User: What chemical problem does a nanobody face at this site on the DUF1653 domain-containing protein from Katanobacteria? Here are the sequences.

Target: MSHTSQEELQSRIHDACQRVDVSATYFHYKDIDRLKPYKIVSIALDEATEEVCVVYQAQYGERLTWIRTVQDFCSNVEVENVELARFSR

Starting nanobody: QVQLVESGGGLVQAGGSLRLSCAVSGRISGIFLLGWFRQAPGKEREFVATILSINDRTLYADSVKGRFTISRDTAKNMVFLQMNSLKIEDTALYYCAVKIGISKRSYRDPGAYNYWGQGTQVTVSS

Modelled complex:
Amino acid sequence: MSHTSQEELQSRIHDACQRVDVSATYFHYKDIDRLKPYKIVSIALDEATEEVCVVYQAQYGERLTWIRTVQDFCSNVEVENVELARFSR
Amino acid sequence: QVQLVESGGGLVQAGGSLRLSCAVSGRISGIFLLGWFRQAPGKEREFVATILSINDRTLYADSVKGRFTISRDTAKNMVFLQMNSLKIEDTALYYCAVKIGISKRSYRDPGAYNYWGQGTQVTVSS
């Protein structure tokens, strides 16, 4: 039923942990002065989509907890003809 | 609120070298680009070089690639332009400029930059 799907999902989680350093502090590319740090809370599966997500928490302001897919979190953006990581350590 | 003061301009013979400096002071927050532009008499202000604050990536106008080098000293809030192999056509008033924040405007567009210095004259003689 979902044995093959579960094995694939576990592989995706493993791959995500290679791309996201769960012990690191991350910054969004728009945070030019790096004043808005984020910590990684966990790597998790979205139950509805089965996508692997990064759960991360602001270490500033109200300390809100956010979620993005690993693909989106680790993606690049193009700014002024320069490619930047969306989140960087 | 940001002040930019250029220095190091002067008269130099073709083939020579000159190093420009730009002191950045005041309440500085969110600087994304630090760059150099130049304007010769009767011409539009043109892009020379810029450096990204977040990773120190450098970008150059084609006319100066290989001859000019932009750099900075973050601790001293200084930006530099090393100009080698100077040509008569490099004669211009050189401006330091900074861009606050990220926008869709090109780094080559003078209008993208928020603060400007008064300029320092570079004159290249034959």

Expert: The site spans strands and loops where hydrophobic side chains lie among charged ones, so a binder has to cover nonpolar surface without stranding polar groups away from water. Every structure and binding effect here is computed, not measured. Numbering runs sequentially along each chain, without an antibody scheme, and all swaps are in the binder.

User: Take Leu52 to Ile in CDR2, with Gly101 to Asp and Tyr107 to Phe in CDR3. Tighter, looser or the same?

Expert: Looser, by prediction. Neither the start nor this variant settles into a reliable pose, so contacts cannot explain the loss.

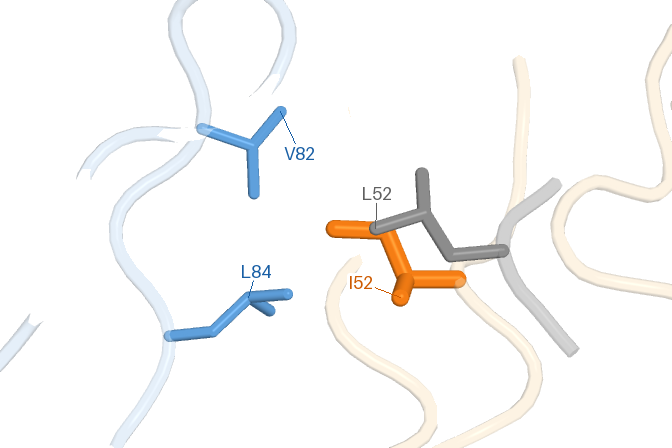
Leu52 to Ile with target Val82 and Leu84; in close-ups the old side chain is gray, the new one orange and the target blue. Throughout, dashed lines are the polar contacts of just the one model drawn; the text goes by what most predictions agree on, which may be fewer bonds.

User: Is Ile102 to Phe, in CDR3, a gain-of-affinity swap?

Expert: No, predicted affinity is about unchanged. The ring does find a place against target Tyr29, Lys30, Ile32 and Val79, a largely nonpolar patch, but the start remains the best design so far.

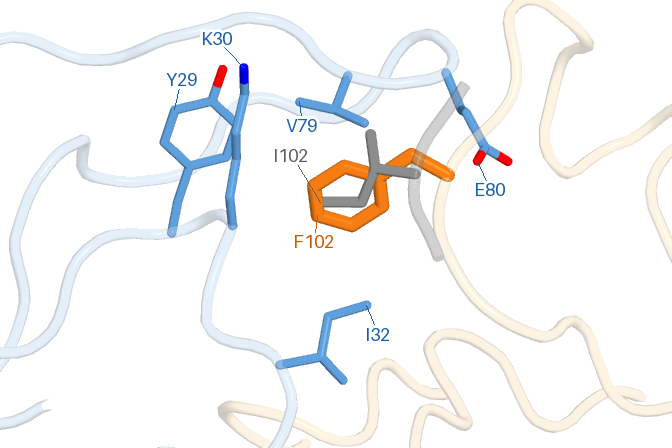
Ile102 to Phe with target Tyr29, Lys30, Ile32, Val79 and Glu80.

User: Does Phe32 to Tyr in CDR1, with Asn55 to Gln and Arg57 to Lys in CDR2, make a better binder?

Expert: Yes, it is predicted to bind better, and all three swaps carry forward. There is now a defined pose. Gln55 lies against target Leu84, Ala85 and Ser88 and hydrogen-bonds to the Ala85 backbone. Lys57 bonds to the target's Glu83 backbone and rests on Leu84, while Tyr32 only grazes target Ile32, Val79 and Leu84. Exposed backbone offers good partners for long polar side chains, though this variant cannot apportion the credit.

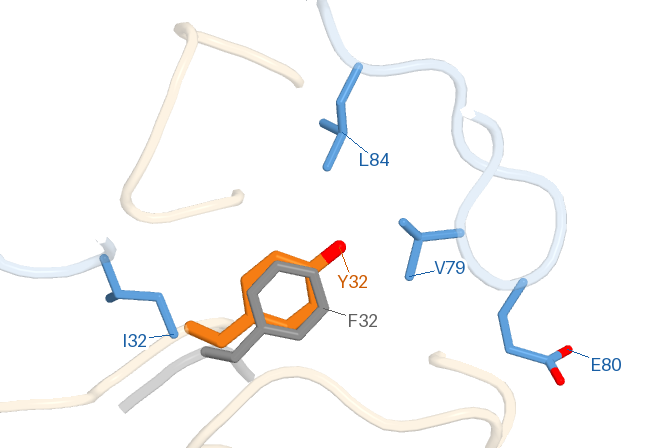
Phe32 to Tyr with target Ile32, Val79, Glu80 and Leu84.

User: Could Tyr32 to Val, Ile54 to Asn and Ser103 to Phe give a tighter hold?

Expert: No, the modeled hold is far looser, with no dependable pose. Ile54, in CDR2, sits against target Ile32, whereas Tyr32 and Ser103 make only light contact. A polar amide may be a poor replacement in that hydrophobic pairing, but any of the three could contribute.

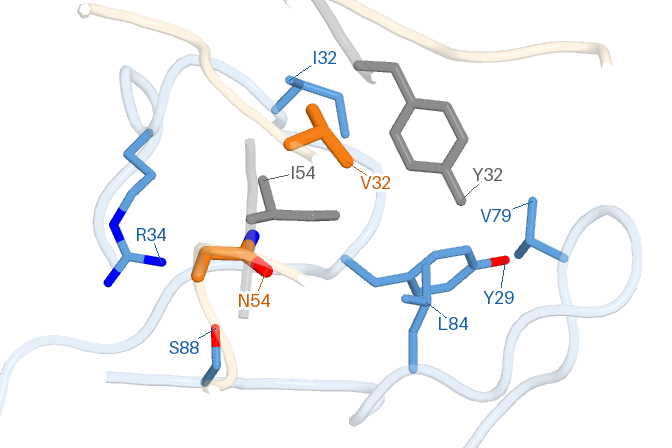
Ile54 to Asn and Tyr32 to Val with target Tyr29, Ile32, Arg34, Val79, Leu84 and Ser88.

User: What is the impact of Tyr32 to Val with Ile102 to Tyr and Ser103 to Asn?

Expert: Predicted binding strength decreases. Val32 nestles against target Ile32, and Asn103 brushes Glu80. Tyr102 keeps isoleucine's contacts with target Ile32 and Val79 and trades packing on Tyr29 for a bond to its backbone. Elsewhere, binder Ile54 and Leu59 gain packing, but Lys57 loses its backbone bond and Tyr107 leaves target Val82. Those losses may outweigh the gains.

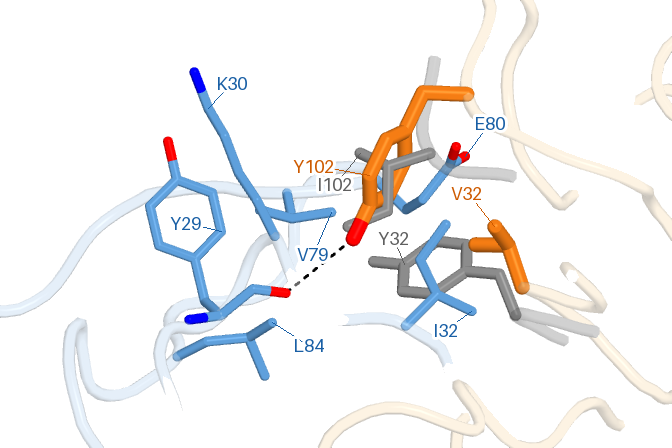
Ile102 to Tyr and Tyr32 to Val with target Tyr29, Lys30, Ile32, Val79, Glu80 and Leu84.

User: Does Ser103 to Leu, in CDR3, raise, lower or preserve binding?

Expert: It preserves it in the prediction, and is not kept. Leucine lies against target Glu80, which serine only skims. Small packing gains and losses elsewhere appear to cancel.

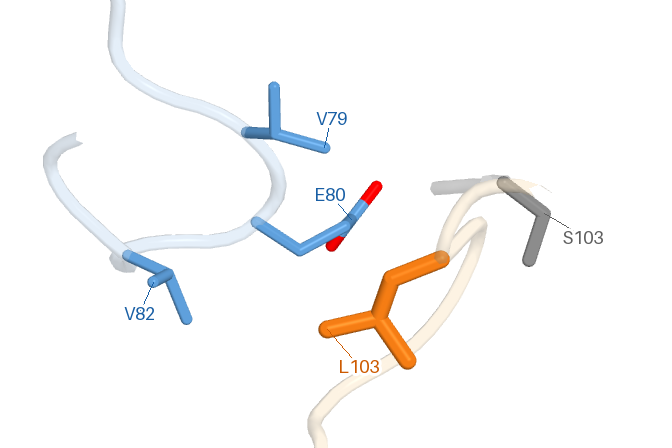
Ser103 to Leu with target Val79, Glu80 and Val82.

User: Your verdict on Ser53 to Ile, in CDR2?

Expert: Looser, as modeled. Serine just reaches target Ile32, and isoleucine makes no lasting contact. Its branched bulk may disturb the loop without burying anything in return.

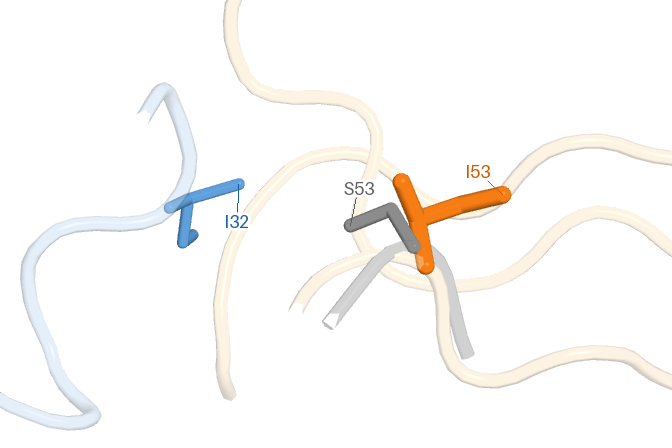
Ser53 to Ile with target Ile32.

User: Is there an affinity gain from Leu52 to Ile, Lys104 to Glu and Tyr107 to Arg?

Expert: No, predicted affinity falls sharply and the pose becomes uncertain. Leu52 covers target Val82 and Leu84, Tyr107 rests on Val82, and Lys104 lies along Glu80. The swaps reshape one hydrophobic contact, put a charge at another and set an acid beside an acid, each a plausible cost.

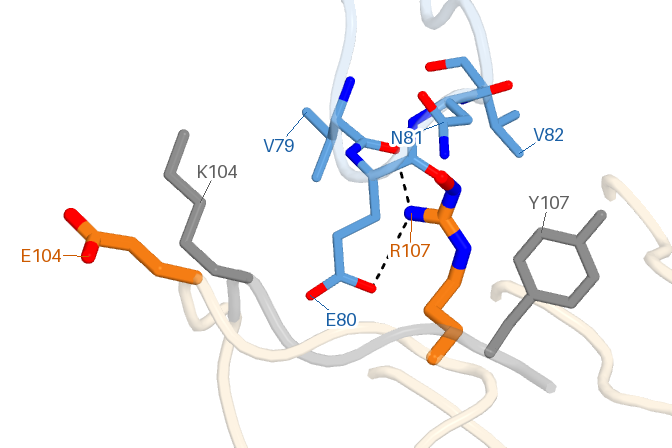
Tyr107 to Arg and Lys104 to Glu with target Val79, Glu80, Asn81 and Val82.

User: Is the version with Ser29 to Asn, Leu59 to Val and Arg105 to Tyr better than the best design so far?

Expert: No, it is expected to be a much poorer binder, and no clear pose emerges. The original residues only graze target Asp33, Val82 and Glu80, respectively, which hardly explains so large a drop. Losing a positive charge near Glu80 is one possibility.

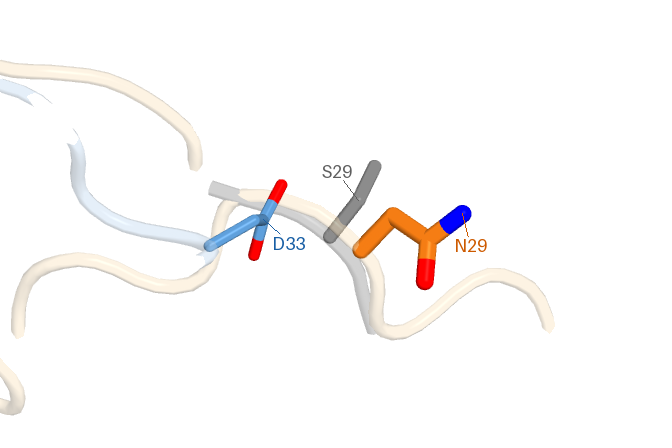
Ser29 to Asn with target Asp33.

User: Could Ser29 to Lys, in CDR1, tighten the hold?

Expert: No, the predicted hold stays similar, and serine remains. Like serine, lysine only skims target Asp33, and no salt bridge forms. Opposite charges at an exposed edge may both stay well served by water.

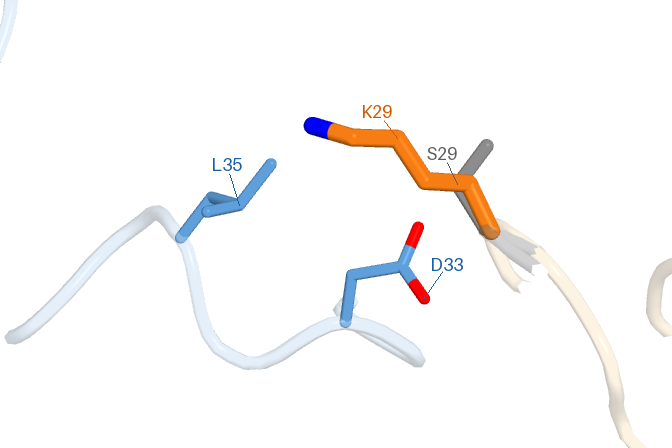
Ser29 to Lys with target Asp33 and Leu35.

User: How does Ile102 to Val affect binding strength?

Expert: The computed strength drops steeply, and the pose is no longer trustworthy. Isoleucine spans target Tyr29, Ile32 and Val79. Valine is just one carbon smaller, which suggests that this patch needs a side chain with enough reach.

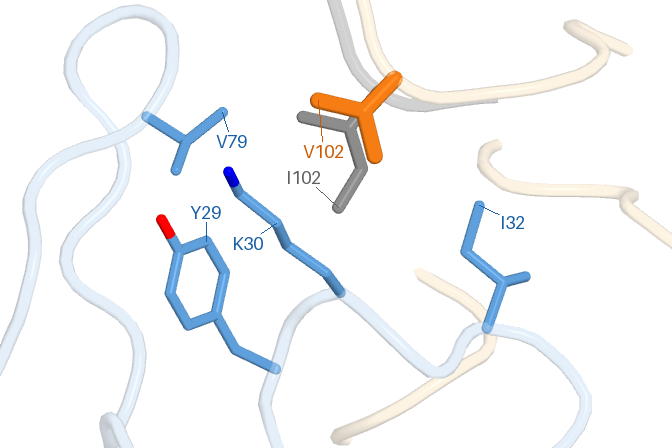
Ile102 to Val with target Tyr29, Lys30, Ile32 and Val79.

User: Does Gly30 to Val, in CDR1, raise, lower or preserve binding?

Expert: It lowers predicted binding greatly, leaving no settled pose. Gly30 bonds through its own backbone to target Asp33. Valine branches right next to the backbone and may hinder the loop shape or close approach that this bond needs.

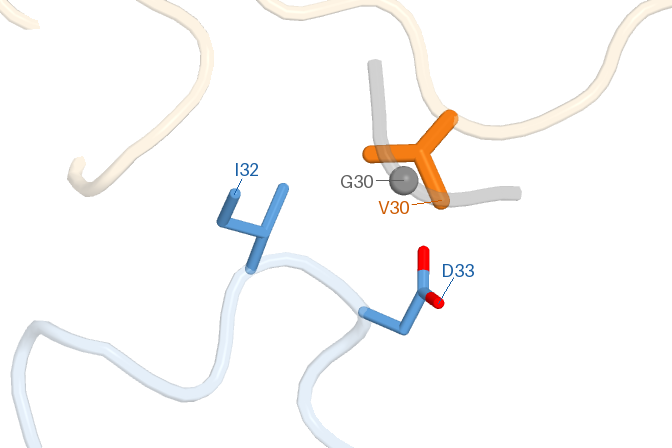
Gly30 to Val with target Ile32 and Asp33.

User: Ile54 to Thr, Leu59 to Tyr and Tyr107 to Leu: tighter, looser or the same?

Expert: Far looser in the model, with no credible pose. Threonine offers target Ile32 less nonpolar surface than isoleucine does, and the other swaps reshape both the light Leu59 contact and the firmer Tyr107 contact with target Val82. Their effects cannot be separated.

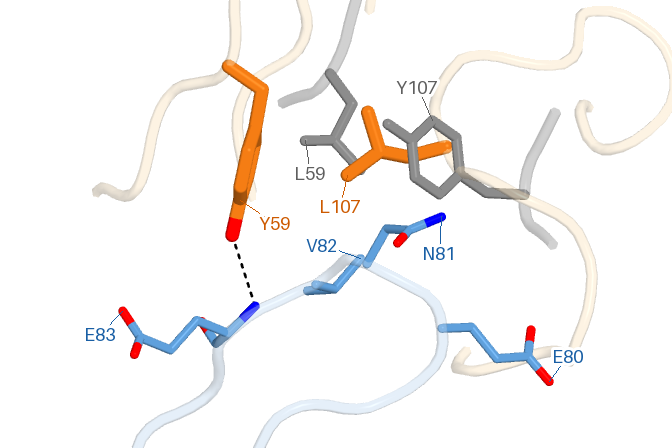
Tyr107 to Leu and Leu59 to Tyr with target Glu80, Asn81, Val82 and Glu83.

User: Does returning Gln55 to Asn improve affinity?

Expert: No, it greatly reduces predicted affinity, and the defined pose is lost. This isolates one of the swaps carried forward. Asparagine has the same amide on an arm one carbon shorter, probably too short to bond to the target's Ala85 backbone while lying against Leu84 and Ser88.

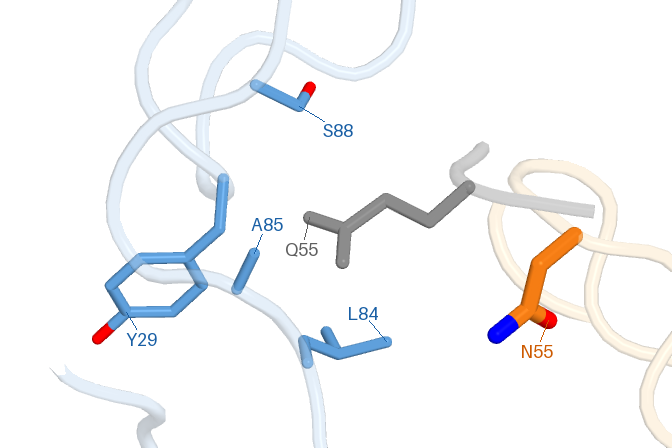
Gln55 to Asn with target Tyr29, Leu84, Ala85 and Ser88.

User: Does Ser103 to Asp make a better binder?

Expert: Yes, by prediction, and it joins the best design so far. Both residues only brush target Val79 and Glu80, so the contacts do not explain the gain, and a nearby glutamate would normally argue against aspartate. An effect on the shape of CDR3 is conceivable.

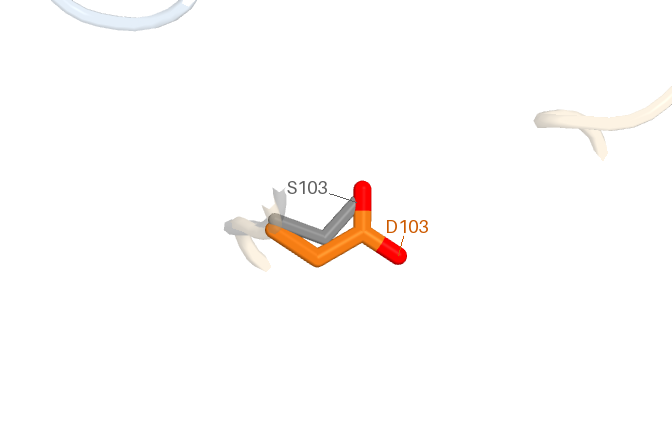
Ser103 to Asp, with no target residue near enough to be drawn.

User: Could Ile54 to Pro, Leu59 to Phe and Tyr107 to Arg give a tighter hold?

Expert: No, a much looser one is predicted. Phe59 sits more fully on target Val82, and Arg107 trades Val82 for a salt bridge and hydrogen bonds with Glu80. But Pro54 gives up the contact with target Ile32, and Gln55 and Lys57 both lose their bonds to the target's backbone. Proline may distort CDR2, and the new salt bridge does not rescue the variant.

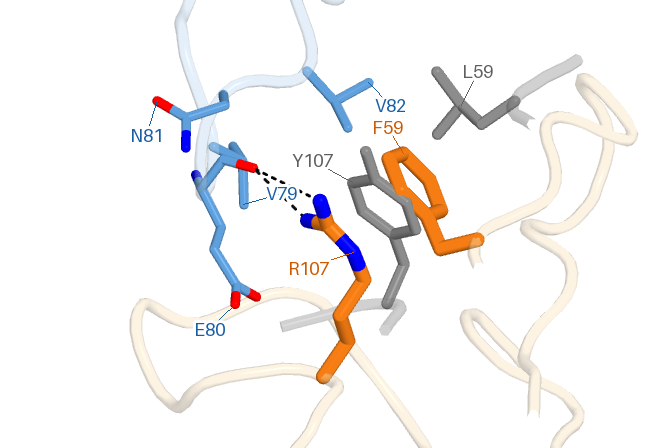
Tyr107 to Arg and Leu59 to Phe with target Val79, Glu80, Asn81 and Val82.

User: What does Gln55 to Gly do to binding strength?

Expert: Predicted strength decreases heavily, and the pose is unresolved. Glycine has no side chain to cover target Leu84, Ala85 and Ser88 or to reach the Ala85 backbone. Together with the asparagine result, this suggests that glutamine's length matters.

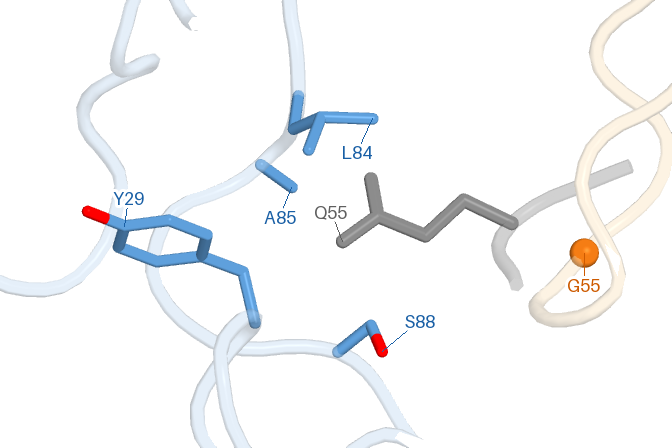
Gln55 to Gly, laid onto the earlier design's pose, with target Tyr29, Leu84, Ala85 and Ser88.

User: Do Ser29 to Asn, Gly30 to Arg and Tyr107 to Met raise, lower or preserve binding?

Expert: They lower it, according to the prediction. Asn29 still grazes target Asp33, and Arg30 keeps the backbone bond to it, so glycine is not the only residue that can make that bond. Met107 shifts from target Val82 to Val79 and Glu80. Binder Leu52 and Lys57 gain some packing, but Lys57 lets go of target Glu83, a possible source of the loss.

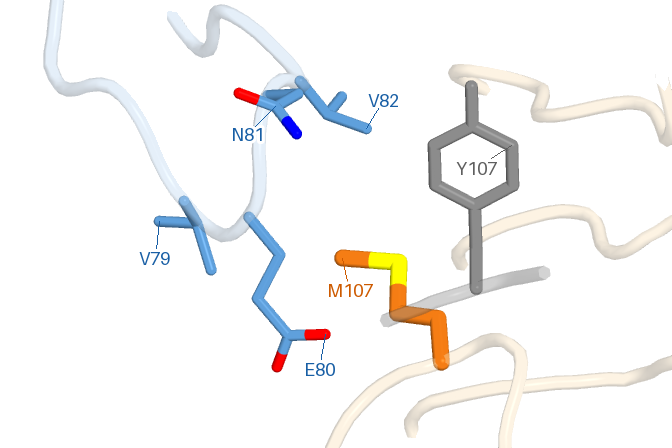
Tyr107 to Met with target Val79, Glu80, Asn81 and Val82.

User: Your verdict on Leu52 to Val, Ile54 to Met and Ile102 to Phe?

Expert: Much tighter, by prediction, and all three are kept. Val52 rests on target Leu84, which leucine only grazes in the preceding design. Met54 retains target Ile32, extends to Arg34 and bonds to it through its own backbone. Phe102 gives up target Tyr29 but covers Lys30, Ile32, Val79 and Glu80. Binder Lys99 also gains a salt bridge with Glu80, Asp103 a backbone bond to it, and Leu59 firmer contact with Val82, while Lys57 leaves Leu84. The hydrophobic surfaces seem to fit together better, but no single swap earns the credit; Phe102 alone is neutral in the starting design.

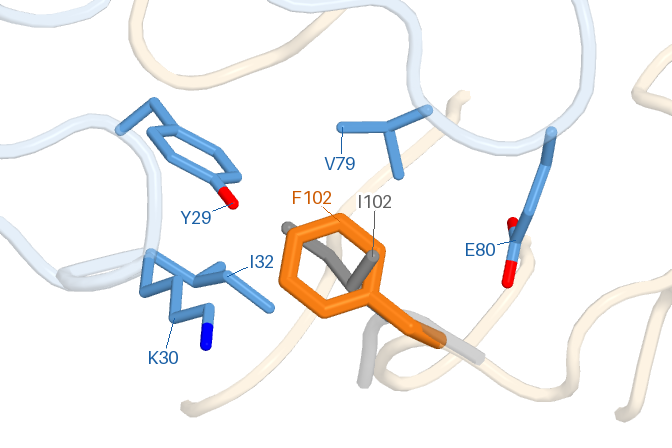
Ile102 to Phe with target Tyr29, Lys30, Ile32, Val79 and Glu80.

User: Which design is best overall?

Expert: That last variant, which has a confidently modeled interface and is predicted to bind far better than the start. It carries Tyr32, Val52, Met54, Gln55, Lys57, Phe102 and Asp103.

Final nanobody: QVQLVESGGGLVQAGGSLRLSCAVSGRISGIYLLGWFRQAPGKEREFVATIVSMQDKTLYADSVKGRFTISRDTAKNMVFLQMNSLKIEDTALYYCAVKIGFDKRSYRDPGAYNYWGQGTQVTVSS

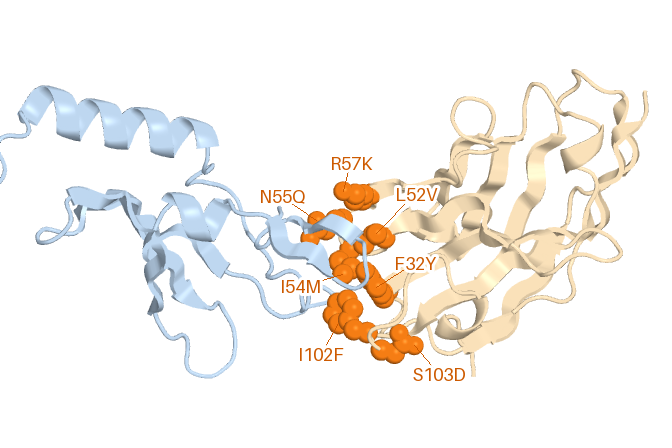
The final complex, with the target pale blue, the binder pale orange and side chains that differ from the start as orange spheres.

User: So what does this target want from a binder?

Expert: The predictions favor hydrophobic cover ringed by backbone hydrogen bonds. Binder position 102 needs a sizable nonpolar side chain over target Ile32 and Val79, and methionine at 54 meets Ile32 as well. Val52 covers target Leu84, while Leu59 and Tyr107 cover Val82. Gln55, reaching the target's Ala85 backbone, is the best-supported polar anchor, joined by Lys57 at the Glu83 backbone and Gly30 at Asp33. Target Glu80 pairs with binder Lys99 and takes bonds from the backbone of Asp103 and Lys104. Aspartate is favored at 103 despite the neighboring like charge.

The single swaps argue against shortening 55 or 102, valine at 30 and isoleucine at 53. Polar residues or proline at 54, and replacements for Tyr107, also look unfavorable, though they appear only alongside other swaps. A new contact is no guarantee of better predicted binding, especially when existing bonds to the target's backbone are lost.